Side-chain swaps in a nanobody against a mycobacterial ANTAR domain protein

The target, an ANTAR domain-containing protein from Mycobacterium: MRAVAAVVDSRAAIEQAKGVLMLVYGLTAERAFDVLVWRSQETNIKVRELAQRLLAELSAVDIPGPARETVDYLLLTLDERVT

The starting nanobody: QVQLVETGGGLVQAGGSLRLSCAASGRFLDLFSIAWFRQAPGTEREFVALINFNDKINYADSVKGRFVISRDNDKNMAYLQMNSLKSEDTAIYYCGAALLFTGSLSYLEDRIQYWGQGTQVTVSS

The site comprised the target's helical residues Y25, R31, D34, V35, W38, R39, Q41 and E42, along with L27 in a loop. It offered aromatic and aliphatic surfaces mixed with charged and polar groups. Every structure and outcome here reflects a prediction model's view of the interface, and none was measured in a lab.

Numbering runs sequentially along each chain, without an antibody scheme, and swaps always name binder residues. Each mutant was built on and compared with the reference, the best design up to that point, beginning with the starting nanobody.

The first mutant was F32Y/L99I/L100E. Binder F32 and L99 had rested against target W38, and L100 against target Y25, L27 and V35. The swaps were predicted to weaken affinity greatly, and no reliable pose emerged. Placing a carboxylate on a nonpolar patch was a plausible cause, though the other swaps may have contributed.

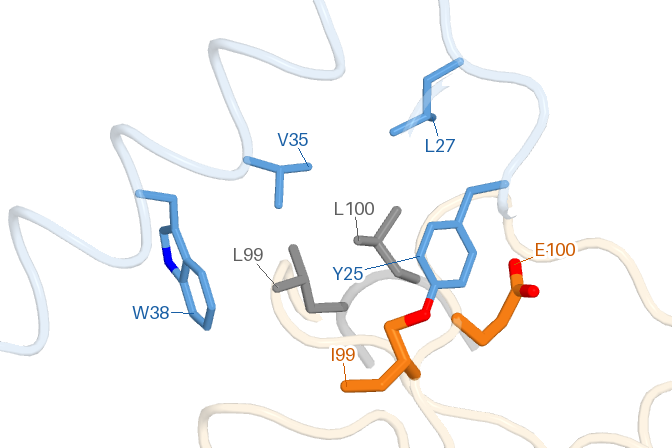
L100E and L99I near target Y25, L27, V35 and W38, with old side chains in gray, new ones in orange and target residues in blue. Dashes in these pictures mark polar contacts in a single prediction; a bond that most other predictions lack is treated as absent in the text.

In L31T/F32V/T102F, binder L31 had lain against target R31, D34 and V35, F32 against target W38, and T102 had only grazed target Y25. The combination made the modelled binding far worse. The model could not place this nanobody with confidence. Shorter side chains at binder positions 31 and 32 may have left gaps, or the new ring at 102 may have crowded the site.

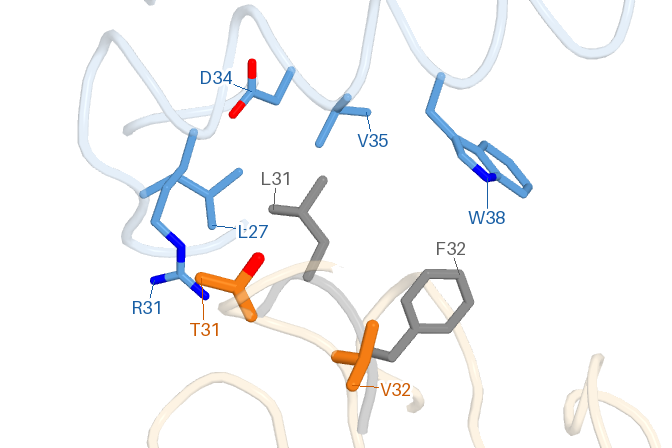
L31T and F32V, laid onto the earlier design's pose, with target L27, R31, D34, V35 and W38.

R27G/D30E/L100F replaced binder R27, which had hydrogen-bonded to target Q41, and D30, which had held target R31 through a salt bridge and a backbone hydrogen bond. It also replaced the leucine on target Y25, L27 and V35. Predicted affinity sank far below the reference, and the pose was uncertain. Glycine could not supply arginine's hydrogen bond, and phenylalanine may have fitted the leucine's space poorly.

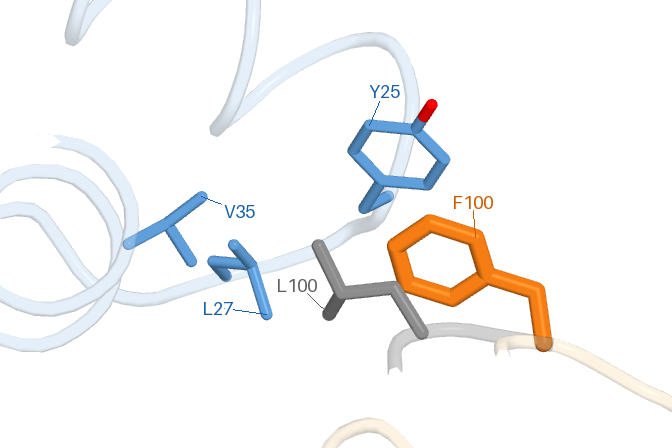
L100F beside target Y25, L27 and V35.

In F28I/T102A/Y107H, binder F28 had covered target D34, V37 and W38, T102 had brushed target Y25, and Y107 had made no lasting contact. These swaps improved predicted affinity, and the mutant became the reference. Binder I28 touched only target W38, A102 settled against target Y25, and H107 stayed free of steady contact. Binder V2 gained target W38, L99 reached target R39, and Y114 hydrogen-bonded to target E42. Binder D30 lost its salt bridge and L31 its packing, both with target R31. Smaller side chains may have let the nanobody reseat along the helix, but no single swap could be credited.

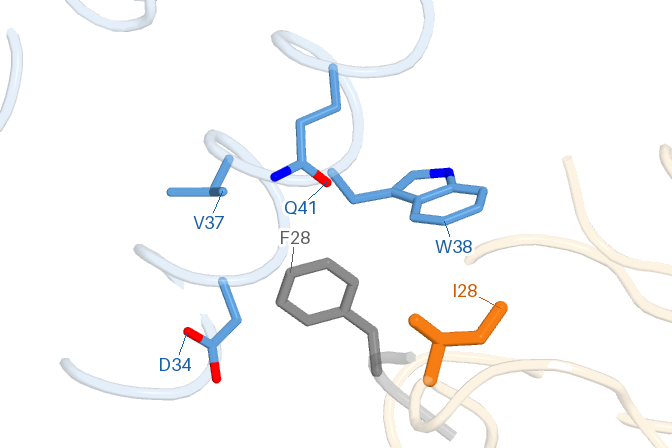
F28I with target D34, V37, W38 and Q41.

I28L/L99I/Y114I changed binder residues that all touched target W38, with L99 also meeting target R39 and Y114 bonding to target E42. The mutant was expected to bind worse. Binder L28 and I99 kept target W38, but I99 lost target R39 and I114 made no steady contact. Binder V2 and A102 also lost their packing. Isoleucine has neither tyrosine's ring nor its hydroxyl, which probably explained part of the decline.

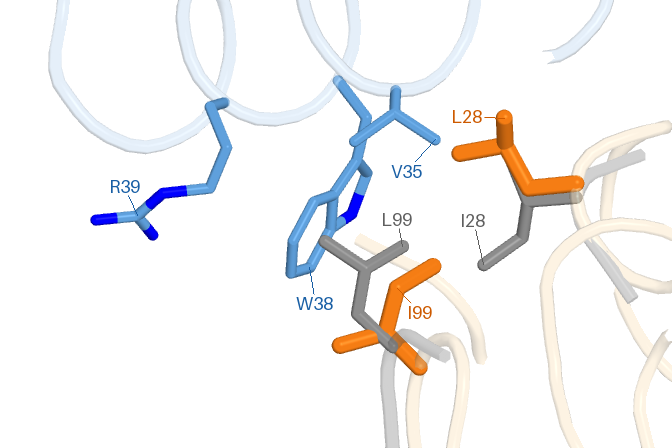
L99I and I28L near target V35, W38 and R39.

L31R/L99I/Y114R altered the binder's contacts with target D34 and V35 (from L31), W38 and R39 (from L99), and W38 and E42 (from Y114). Computed affinity dropped far below the reference, with no dependable pose. Although arginines might have paired with target D34 and E42, they would also have brought positive charge near target R31 and R39, and displaced side chains well suited to packing.

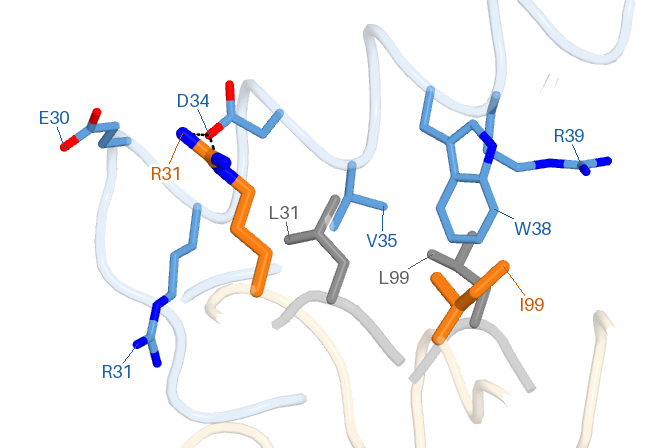
L31R and L99I among target E30, R31, D34, V35, W38 and R39.

In F32V/L99I/L100F, binder F32 and L99 had flanked target W38, L99 had also reached target R39, and L100 had sat on target Y25, L27 and V35. The swaps weakened predicted affinity severely and left the placement unresolved. Every replacement was hydrophobic, which suggested that side-chain shape mattered as well as nonpolar character.

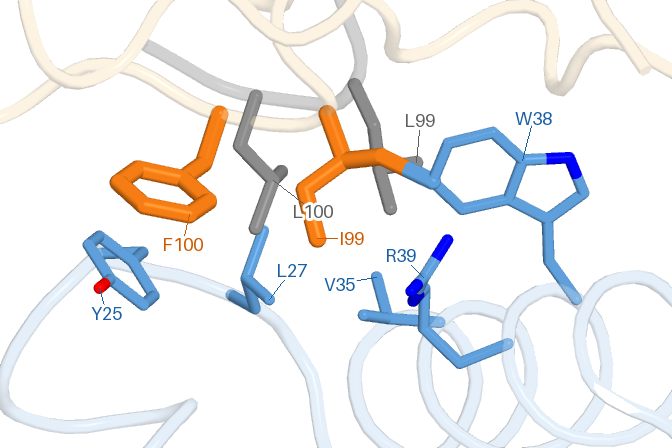
L100F and L99I with target Y25, L27, V35, W38 and R39.

D30W/L31M/F32Y changed a run of CDR1, where D30 had made a backbone hydrogen bond to target R31, L31 had touched target D34 and V35, and F32 had met target W38. Binding was modelled as far worse, and no convincing complex formed. Tryptophan added bulk and removed a negative charge near the target's arginine, while tyrosine added a hydroxyl needing a partner. Either could have disturbed the loop's fit.

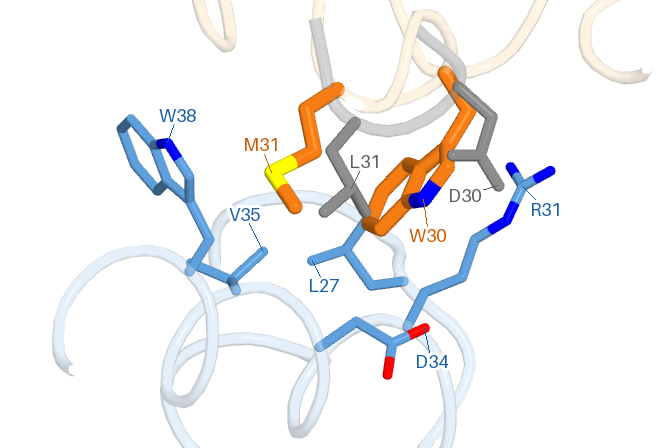
L31M and D30W near target L27, R31, D34, V35 and W38.

I28L/F32L/Y114F again changed residues lying on target W38, including the binder tyrosine bonded to target E42. Predicted affinity fell below the reference. The decline was moderate, although the pose was too uncertain to read contacts from. Phenylalanine lacks the hydroxyl that probably bonded to the glutamate, and leucine at binder position 32 offered the tryptophan no aromatic partner.

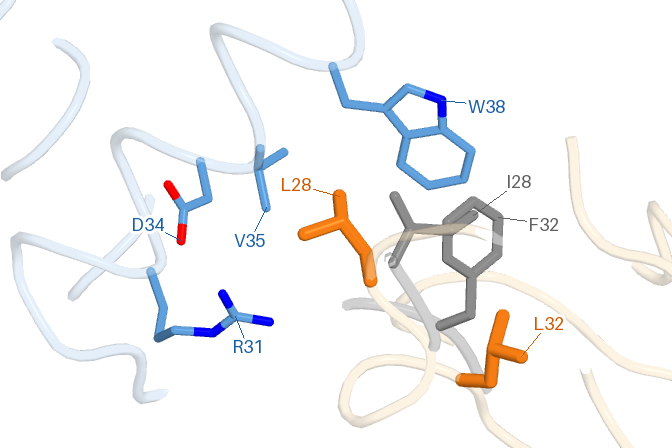
I28L and F32L beside target R31, D34, V35 and W38.

In F32L/F53Y/L100V, binder F32 had touched target W38, while F53 and L100 had shared target Y25 and L27. Binder F53 had also made a backbone hydrogen bond to target R31, and L100 had reached target V35. The swaps reduced predicted affinity sharply, leaving no trustworthy pose. Shrinking binder positions 32 and 100 together may have loosened the fit on both hydrophobic surfaces.

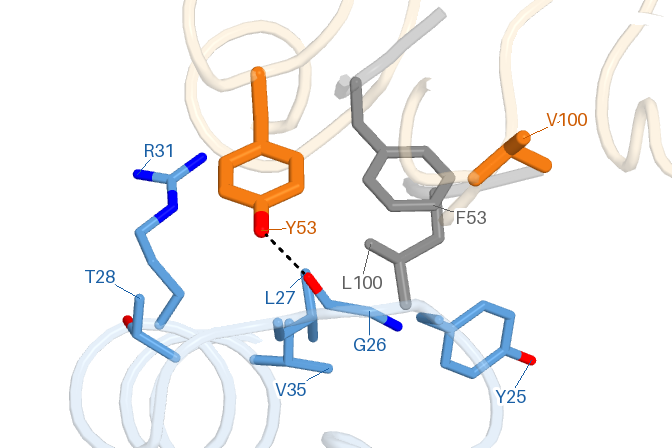
F53Y and L100V with target Y25, G26, L27, T28, R31 and V35.

A98R replaced a CDR3 alanine that had no steady contact with the target. It made the computed binding better and was carried forward into the reference. The arginine made no steady contact either, so the interface did not explain the gain. An effect on the neighboring binder residues L99 and L100 was possible.

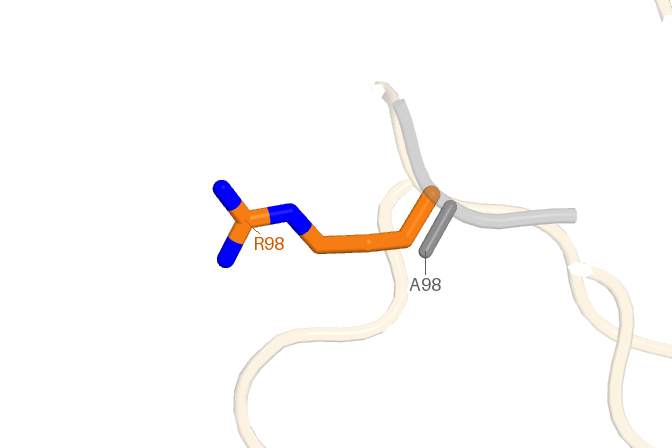
A98R, with no target residue close enough to be drawn.

I34M changed a CDR1 residue that likewise had no regular partner on the target. Predicted affinity stayed about level, and the swap was not kept. Methionine also made no steady contact, consistent with a conservative change away from the interface.

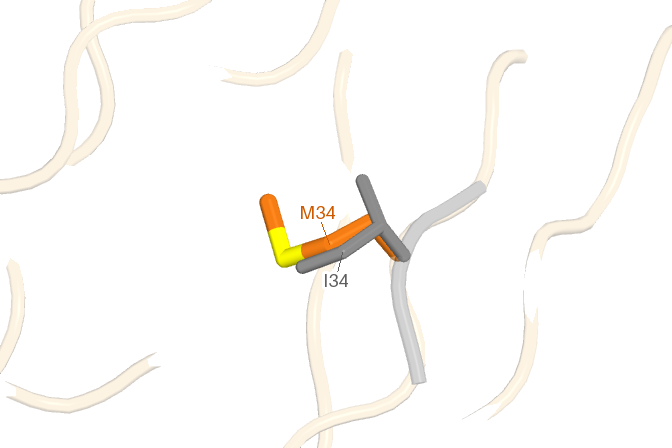
I34M, with no target residue near enough to show.

F53R replaced the CDR2 ring that had lain on target Y25 and L27, at a position whose backbone bonded to target R31. This swap alone weakened predicted affinity greatly, and the model found no reliable pose. A flexible, charged side chain probably covered the hydrophobic patch poorly and may have been repelled by target R31.

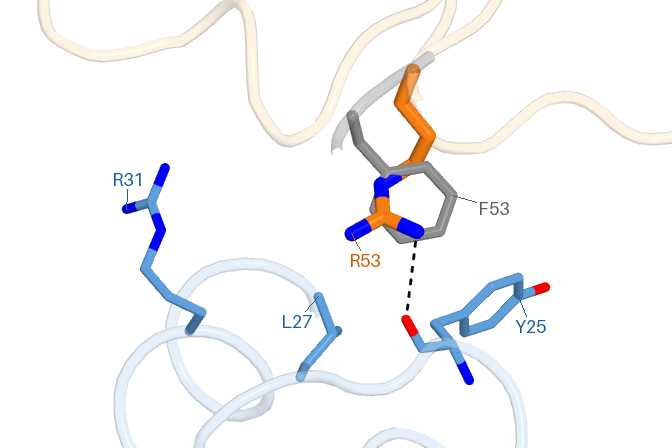
F53R near target Y25, L27 and R31.

L29I/D55G/E109A changed a residue in each CDR, none in steady contact with the target. The mutant was expected to bind better and became the reference. The new residues made no steady contacts, but others shifted. Binder Q1 gained a backbone hydrogen bond to target E42, and D30 recovered its salt bridge to target R31 while losing its backbone bond there. Binder V2 left target W38, and L31 left target D34. Altered loop shape or the removal of negative charge might have helped, but the cause remained unclear.

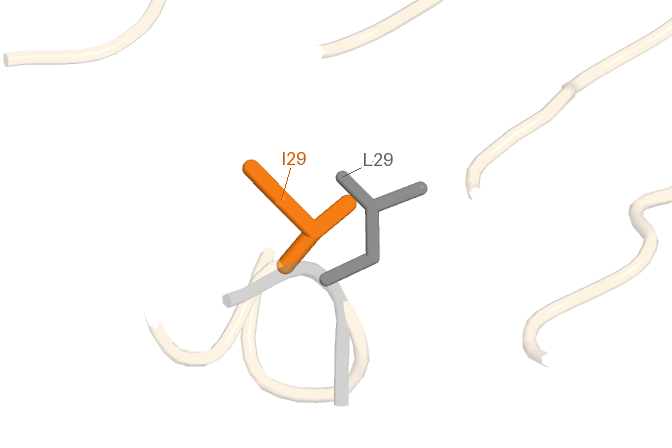
L29I, with no target residue within drawing range.

L100W replaced the binder leucine on target Y25, L27 and V35. Modelled affinity sank far below the reference, and no confident placement remained. As a lone swap, it showed that this position was sensitive in its own right, probably because the indole was too large for the space.

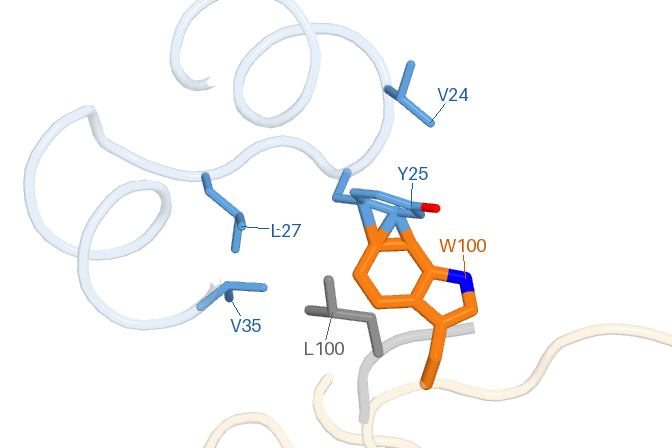
L100W beside target V24, Y25, L27 and V35.

In R27F/I28V/F53Y, binder R27 had by now lain along target W38 and Q41, hydrogen-bonding to Q41 and forming a salt bridge with target E42. Binder I28 had touched target W38, and F53 target Y25 and L27. The swaps lowered predicted affinity. Binder F27 kept only target W38, V28 lost steady contact, and Q1 lost its bond to target E42. Binder Y53 preserved its packing and added a hydrogen bond to the backbone of target Y25. Binder D30 regained its backbone bond to target R31, and L31 regained target D34 and V35. The losses around the target's W38, Q41 and E42 apparently outweighed these gains.

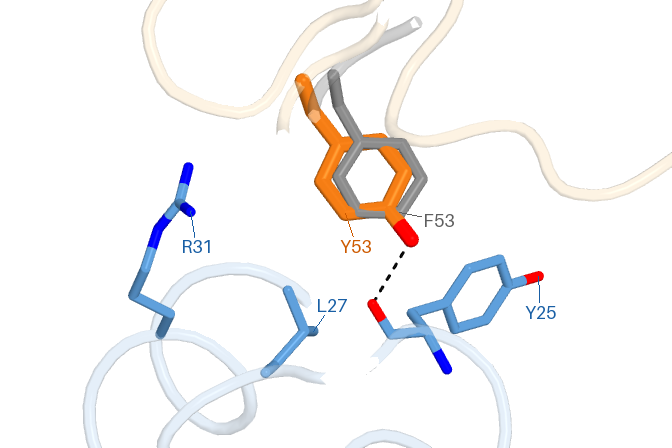
F53Y with target Y25, L27 and R31.

R27E/L100W/Y114K replaced the binder arginine on target W38, Q41 and E42, the leucine on target Y25, L27 and V35, and the tyrosine on target W38 and E42. Predicted binding was far worse, with no settled pose. L100W alone had caused a large drop, so the other swaps could not be judged, though a glutamate facing target E42 would be expected to repel it.

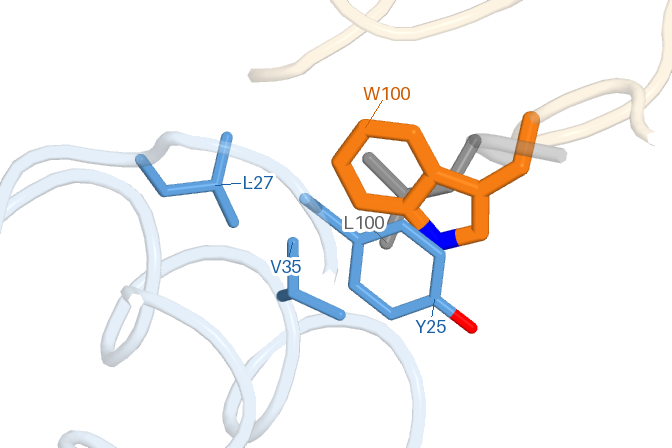
L100W against target Y25, L27 and V35.

The best design overall carried F28I/L29I/D55G/A98R/T102A/Y107H/E109A. It was predicted to bind far better than the starting nanobody, with moderate confidence in its interface.

Its sequence was: QVQLVETGGGLVQAGGSLRLSCAASGRIIDLFSIAWFRQAPGTEREFVALINFNGKINYADSVKGRFVISRDNDKNMAYLQMNSLKSEDTAIYYCGARLLFAGSLSHLADRIQYWGQGTQVTVSS

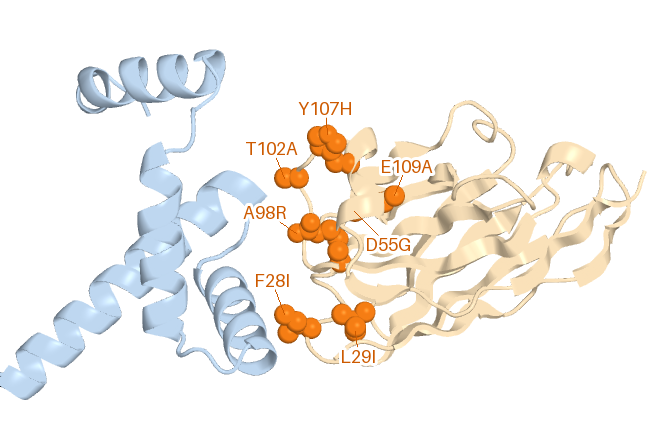
The whole final complex, with the target in pale blue, the binder in pale orange and side chains that differ from the start as orange spheres.

The predictions favored a binder that covered two hydrophobic surfaces and paired with the charges beside them. On the target's Y25, L27 and V35 patch, they favored leucine at binder position 100 and an aromatic ring at 53, with a small alanine at 102 alongside. Tryptophan at 100 and arginine at 53 were the clearest things to avoid, since each was very damaging alone. Around target W38, the preferred binder set was I28, F32, L99 and Y114. Every mutant that changed binder L31, F32, L99 or Y114 fared worse, though always alongside other swaps.

For the polar contacts, the predictions favored binder R27 against target Q41 and E42, the tyrosine at 114 bonding to target E42, and binder D30 opposite target R31. They gave no support to adding bulk or charge on the hydrophobic surfaces. Apart from the mutant that trimmed binder positions 28 and 102, the predicted gains came from loop positions without steady target contact, changed while the interface side chains were left in place.